The target was a DUF2531 family protein from Shewanella. Its site lay mostly on beta strands, where a hydrophobic patch was bordered by acidic and basic side chains.

Target sequence: MALTRRQWNNTIIIASLLMVSVLTVLDRRTSQVPSGTSPLFDAKVPLTELQLDGVWLSRSDDGWHCDPQVISCSDWADAWLQLEVSPLSEAPAETKQPRELLLRIANQNEGQVWLLFADGLLKSPAGNWYLIPPSRRESLEPVLLTHK

Starting minibinder, 71 residues: DRIYRLVRSRWYRDGDDYYVIFVFRDDDGEYHVFRFRLTREEFRIYRRNPRHFIRRFLEARGLPIPELFLQ

Here is the predicted structure of the unmutated complex.
Amino acid sequence: MALTRRQWNNTIIIASLLMVSVLTVLDRRTSQVPSGTSPLFDAKVPLTELQLDGVWLSRSDDGWHCDPQVISCSDWADAWLQLEVSPLSEAPAETKQPRELLLRIANQNEGQVWLLFADGLLKSPAGNWYLIPPSRRESLEPVLLTHK
Amino acid sequence: DRIYRLVRSRWYRDGDDYYVIFVFRDDDGEYHVFRFRLTREEFRIYRRNPRHFIRRFLEARGLPIPELFLQ
């Protein structure tokens, strides 16, 4: 076994402690930060590529570019760039219908594989869990060109 | 002892490199995802016989073999 139940539990505990620390610092810096949310990407974690169900978006010098099938590439990119999520301290009791979310961050050599679930849950590669606000979930889906 | 079920495998190309993604569900209902870089030869084998490749690839790395491949 590459991983044991003990190793998984320890990973979850460590990741939760790190997330609490980050949120505490952010909360102290602003008195009007929405309760329980924080940006998923920012200048310290700059998104450069994203792929969901084989549909991609990518950053270049002159802006964002998407799979040719995507209508309104800038809207889709903005939805992800402006996304704020609520970190969860425990793994959710139930999860359904995982989709692979492939991300690349500017100062990292390798891409990351996250899991996106139907109920708006995200699982990071480190095992951290986040909740996407229901109002934002539709905008995170690419609008695709269709025949008829 | 943990039982894993292979939910999905996918592949993609990034530049000259090939990658495979495996999504597993464990017996507690939690989903796990793994990504591996494949050599060109490994990718060719994966495309020809994915179930055989996945089993042997996981065995070689000491990773859990999904229940679907124990038969």

The starting binder presented three strands to this site. They covered the target's Leu102, Val113, Leu115 and Phe117 and made salt bridges with its Glu100, Arg104 and Lys123. All structures and binding outcomes here were computed predictions, not measurements.

## Design 1: E30K, Y31M, L63Y

Binder Glu30 had paired with target Lys123, while binder Tyr31 lay against target Pro98 and Phe117 and made a backbone hydrogen bond to Lys123. Binder Leu63 only grazed target Ala2. The three swaps were predicted to impair binding severely, and no reliable pose emerged. Placing lysine opposite lysine and removing an aromatic ring could both have contributed.

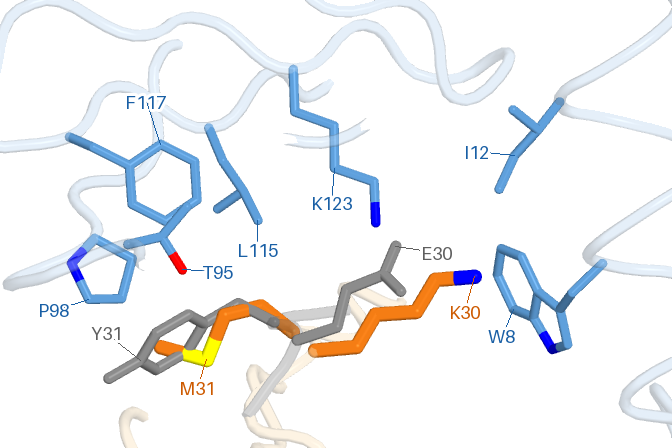
Y31M and E30K are overlaid on the earlier pose near target Pro98, Phe117 and Lys123, with old side chains gray, new ones orange and target residues blue. These views use one predicted model apiece and draw its polar contacts as dashes; the discussion ignores those that don't recur across predictions.

## Design 2: R2K, Y12L, V33M

The binder's Arg2 had sat near target Arg5, its Tyr12 on target Leu102, and its Val33 on target Val113 and Leu115. This combination was expected to reduce affinity sharply. The binder could not be placed with confidence, so crowding by the longer methionine was only one possible cause.

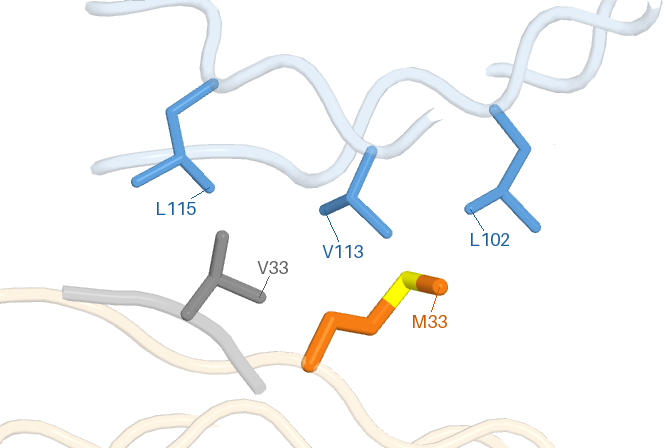
V33M is shown with target Leu102, Val113 and Leu115.

## Design 3: D14R, V33A, R61N

Binder Asp14 had formed a salt bridge with target Arg104, and binder Val33 had covered target Val113 and Leu115. Arg61, in the binder's second helix, had no steady contact. Predicted binding improved greatly, making this the best design so far.

In a shifted pose, binder Arg14 paired with target Glu49 and packed against target Arg104 despite their like charges. Binder Ala33 kept both of valine's partners. The binder's Glu30 also reached target Trp129, and its His32 hydrogen-bonded to target Lys123. The new charge pair and smaller side chain may have seated the sheet better, though neither was tested alone.

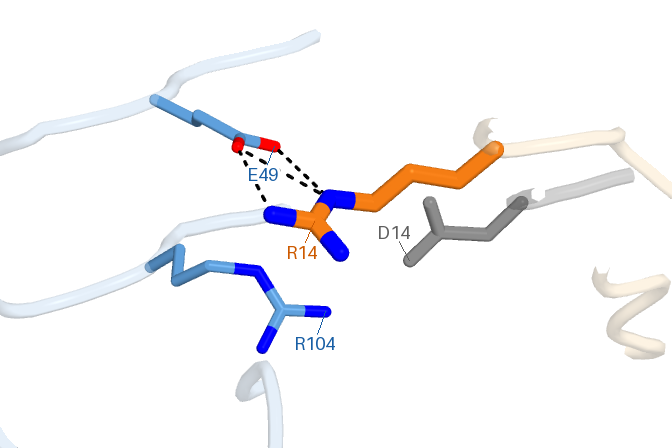
D14R is shown with target Glu49 and Arg104.

## Design 4: E30Y, R35T

Binder Glu30 had contacted target Lys123 and Trp129. Binder Arg35 lay over target Gly111 and Val113, paired with target Glu110 and approached target Arg104. Swapping both was expected to reduce affinity greatly. No dependable pose remained, plausibly because two salt bridges were removed together.

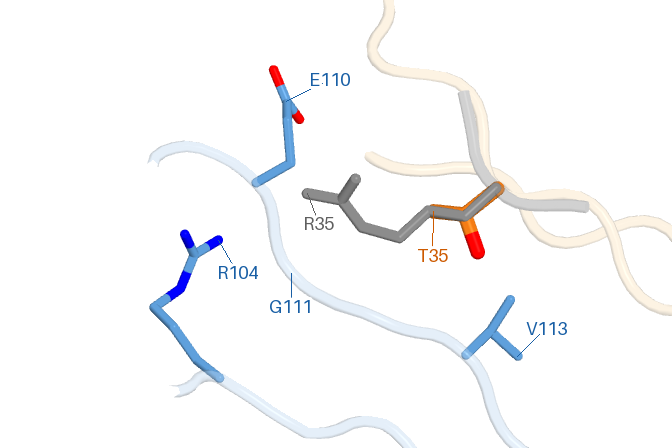
R35T is overlaid on the earlier pose beside target Arg104, Glu110, Gly111 and Val113.

## Design 5: Y12F, R14E, R35H

Binder Tyr12 had rested on target Leu102, and the two arginines had paired with target Glu49 and Glu110. The prediction was for badly impaired binding, with an uncertain pose. Glutamate at binder position 14 would probably repel Glu49, and a mostly neutral histidine would replace arginine's charge poorly.

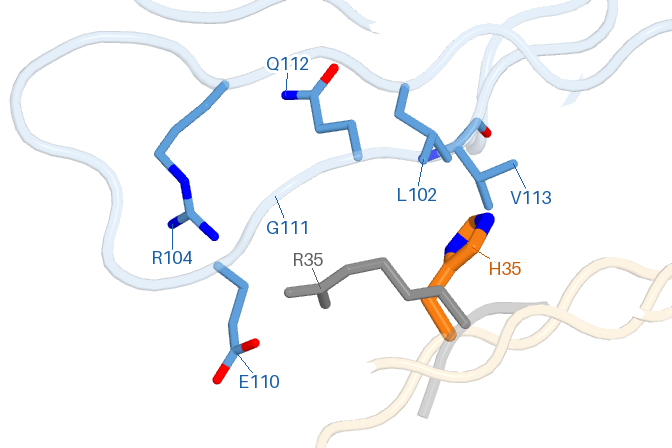
R35H is overlaid on the earlier pose near target Arg104, Glu110 and Val113.

## Design 6: R10T, E30D, Y31E

The binder's Arg10 and Glu30 had bridged to target Glu100 and Lys123 respectively, and its Tyr31 had covered target Pro98 and Phe117. These swaps were predicted to impair binding heavily and gave no convincing pose. Likely costs included a lost salt bridge and a carboxylate facing nonpolar side chains.

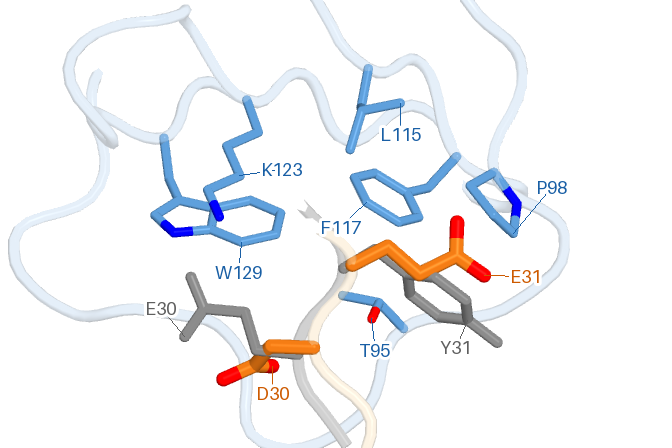
Y31E and E30D are overlaid on the earlier pose near target Pro98, Phe117, Lys123 and Trp129.

## Design 7: R35L, I54S

Binder Arg35 had lain across target Gly111 and Val113, close to both Glu110 and Arg104. Ile54, in the binder's second helix, had no lasting target contact. The pair was expected to enhance affinity, and this became the best design so far.

Binder Leu35 packed against target Gly111, Gln112 and Val113. Nonpolar packing and relief from Arg104's charge may have outweighed the lost salt bridge, although a contribution from I54S could not be excluded.

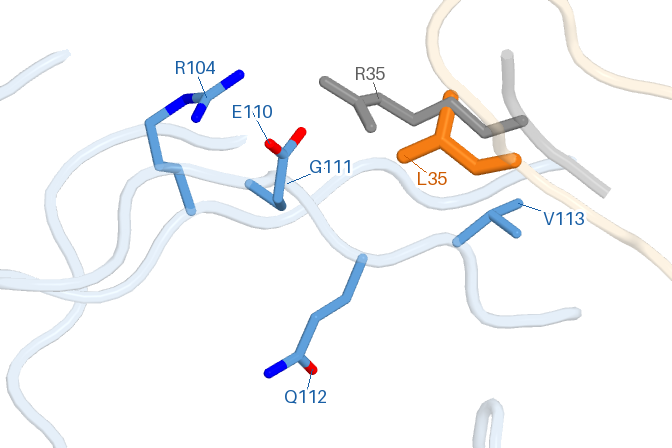
R35L is shown with target Arg104, Glu110, Gly111, Gln112 and Val113.

## Design 8: R2E, R14H, A33L

Binder Arg2 had no steady partner by now. The binder's Arg14 contacted target Glu49 and Arg104, and its Ala33 sat on target Val113 and Leu115. Expected affinity was greatly reduced, and the pose was unresolved. Losing the Glu49 salt bridge and enlarging position 33 were both plausible causes.

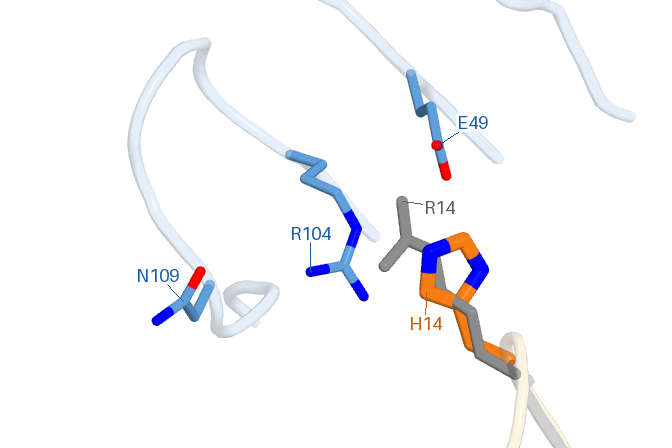
R14H is overlaid on the earlier pose beside target Glu49, Arg104 and Asn109.

## Design 9: R8L, G29Q, Y31G

Binder Arg8 had hydrogen-bonded to the backbone of target Pro98 and paired with target Glu100. The binder's Gly29 skimmed target Thr95, and its Tyr31 covered target Pro98 and Phe117. Binding was predicted to be severely impaired, with no trustworthy placement. Leucine cannot make arginine's polar contacts, and glycine offers no side chain for packing, which probably weakened the hold around Pro98.

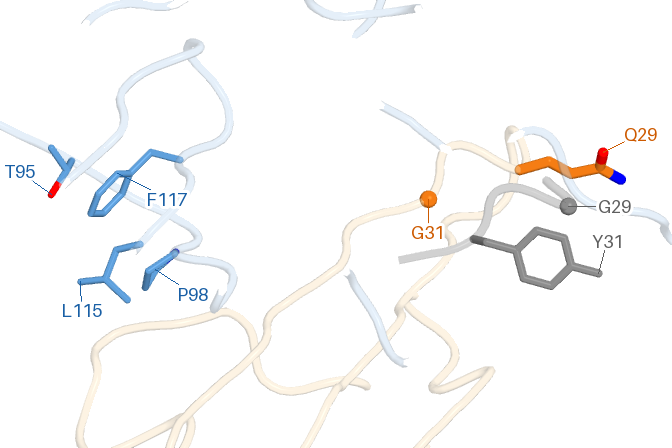
Y31G and G29Q are shown with target Thr95, Pro98, Leu115 and Phe117.

## Design 10: R8W, R10H

Both arginines, on the binder's first strand, had formed salt bridges with target Glu100. Replacing them was expected to reduce affinity steeply.

Both new residues hydrogen-bonded to Glu100, and binder Trp8 packed against it and target Pro98. However, the pose shifted and binder Val23 lost its contact with Glu100. Neutral hydrogen bonds seemed a poor substitute for two charge pairs.

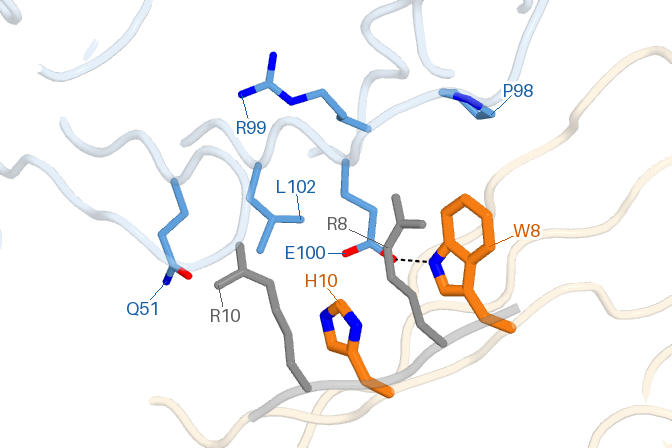
R8W and R10H are shown near target Pro98, Glu100 and Leu102.

## Design 11: Y12W, A33L

The binder's Tyr12 had touched target Leu102, and its Ala33 target Val113 and Leu115. Enlarging both was predicted to impair binding greatly. No clear pose emerged, perhaps because there was little spare room over the hydrophobic patch.

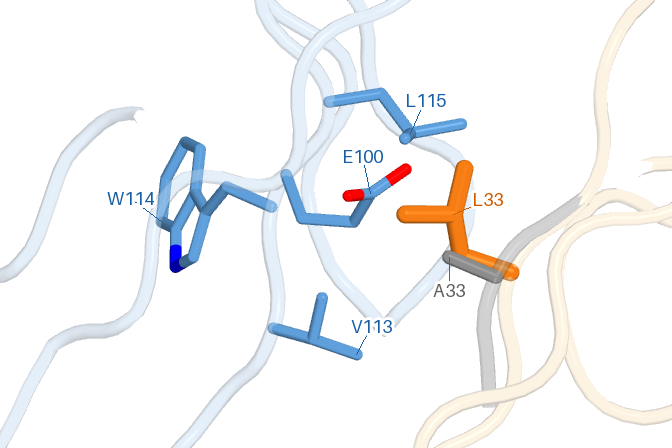
A33L is overlaid on the earlier pose near target Val113, Trp114 and Leu115.

## Design 12: A33L, L35F, R37E

Along the binder's third strand, Ala33 had met target Val113 and Leu115, Leu35 had covered target Gly111 through Val113, and Arg37 had paired with target Glu110. A large reduction in affinity was expected.

The binder adopted a different pose. Its Leu33 and Phe35 made backbone hydrogen bonds with target Gly111 and Asn109 respectively, and the new ring reached target Glu49, Leu103 and Arg104. Binder Glu37 found no steady partner. The added bulk and reversed charge may have displaced the strand from a better position.

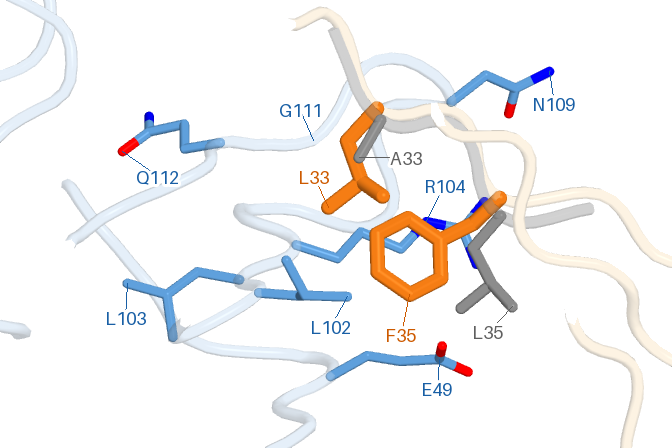
L35F and A33L are shown near target Leu102, Arg104, Asn109 and Gly111, with the old binder overlaid on the new pose.

## Design 13: I21L, E30Q

Ile21, on the binder's second strand, had rested on target Leu102, while binder Glu30 held target Lys123 and Trp129. These swaps were predicted to impair binding.

The pose shifted, with binder Leu21 against target Glu100 and binder Gln30 only brushing target Ala91, Pro92 and Trp129. The lost Lys123 salt bridge was a likely cost, though altered branching at position 21 may also have mattered.

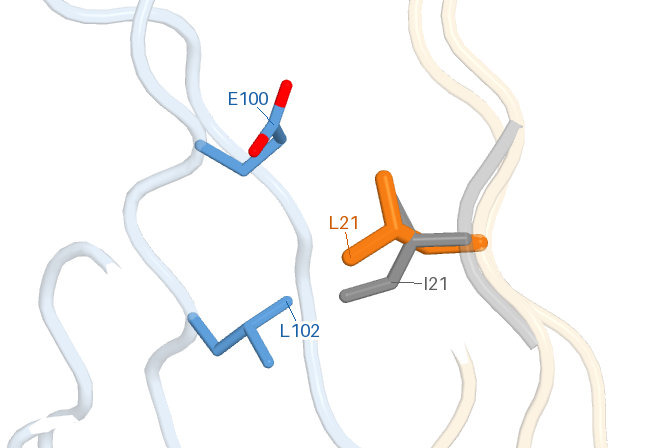
I21L is shown with target Glu100 and Leu102, with the old binder overlaid on the new pose.

## Design 14: R10Y, L35R, R37K

Binder Arg10 and Arg37 had paired with target Glu100 and Glu110 respectively, and binder Leu35 had covered target Gly111 through Val113. Predicted binding was strongly impaired, and the placement was unreliable. Removing a charge from beside Glu100 while restoring one near target Arg104 could have explained it.

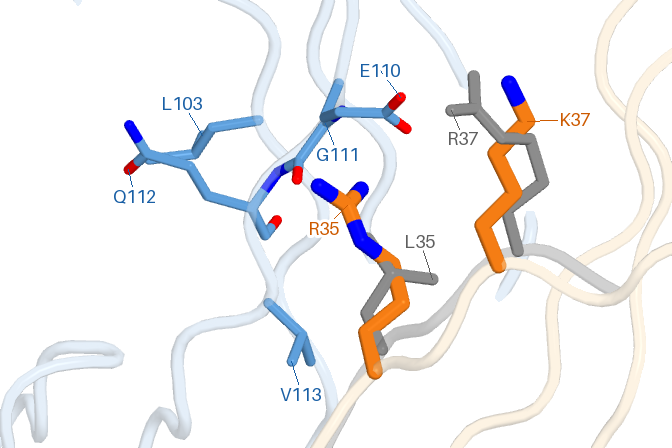
L35R and R37K are overlaid on the earlier pose near target Glu110, Gly111, Gln112 and Val113.

## Design 15: E30D, L35F

Binder Glu30 had reached target Lys123 and Trp129, and binder Leu35 had lain along target Gly111 through Val113. The two swaps were expected to reduce affinity.

In a different pose, binder Asp30 had no stable contact, perhaps because it was too short. Binder Phe35 again reached target Glu49, Leu103 and Arg104 and bonded through its backbone to target Asn109. The resemblance to design 12 suggested that phenylalanine encouraged the rearrangement.

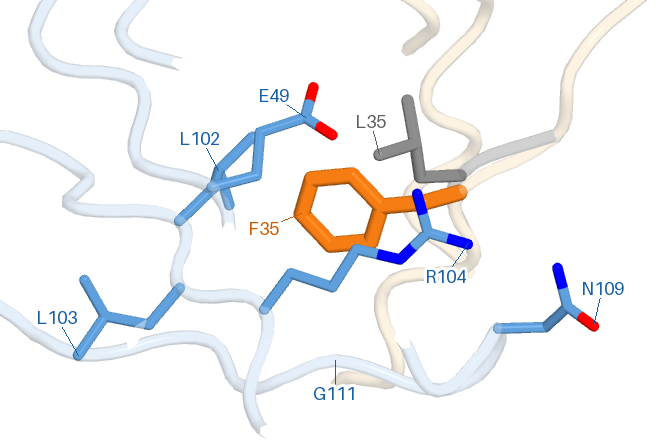
L35F is shown near target Glu49, Leu103, Arg104 and Asn109, with the old binder overlaid on the new pose.

## Design 16: D1S, R8S, F34Y

Binder Asp1 had no steady contact, binder Arg8 held target Pro98 and Glu100, and binder Phe34 grazed target Val113. Together the swaps were predicted to impair binding.

Binder Ser8 made only a hydrogen bond to Glu100. As the pose shifted, binder Val7 and Tyr31 gained contacts around target Lys96 and Gln97, but the binder's Glu30 left target Trp129 and its His32 lost target Lys123. The gains apparently did not repay these losses and the missing salt bridge.

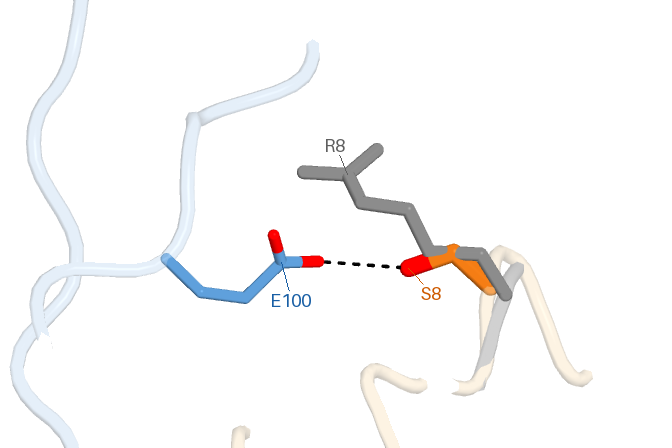
R8S is shown with target Glu100, with the old binder overlaid on the new pose.

## Design 17: D17R, F34K

Asp17, on the binder's second strand, had no lasting contact, and binder Phe34 only brushed target Val113. This pair was expected to enhance affinity and was kept.

Binder Arg17 formed a salt bridge with target Glu49, though near target Arg104. The pose shifted, taking binder Arg14 away from Arg104. Binder Tyr12 left target Leu102 to pack against target Gln51 and hydrogen-bond to target Glu100. A second arginine at Glu49 was a plausible reason for the gain, but F34K was not tested separately.

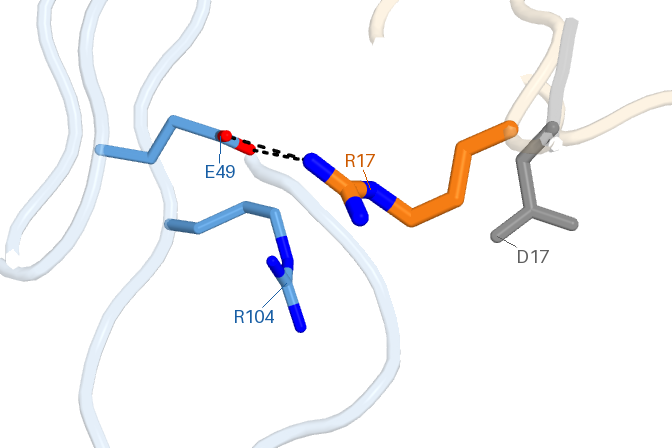
D17R is shown with target Glu49 and Arg104, with the old binder overlaid on the new pose.

## What the predictions favored

Design 17 was the best overall, carrying D14R, D17R, V33A, F34K, R35L, I54S and R61N. Its interface was confidently modelled, and it was predicted to bind far better than the start.

Final sequence: DRIYRLVRSRWYRRGDRYYVIFVFRDDDGEYHAKLFRLTREEFRIYRRNPRHFSRRFLEANGLPIPELFLQ

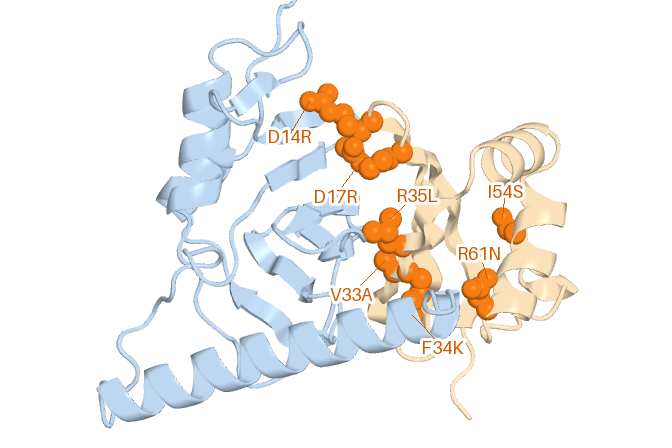
The final complex is shown with the target pale blue, the binder pale orange and side chains that differ from the start as orange spheres.

Because swaps always came in groups, the preferences at single positions remained inferences. The predictions favored modest nonpolar side chains over the target's Leu102, Val113 and Leu115, supplied by binder Ile21, Ala33 and Leu35. They also favored an aromatic binder Tyr31 against target Pro98 and Phe117, and retained binder Tyr12 for both packing and hydrogen bonding.

Around that patch, they favored long, complementary charges: binder Arg8 and Arg10 for target Glu100, binder Arg14 and Arg17 for target Glu49, and binder Glu30 for target Lys123. In the final complex, Arg14 also reached target Asp67, Trp56 and Ser58. The predictions argued against removing the binder's arginines at 8, 10 or 14, shortening or neutralizing its Glu30, losing its Tyr31 ring, or placing leucine or methionine at 33 or phenylalanine at 35.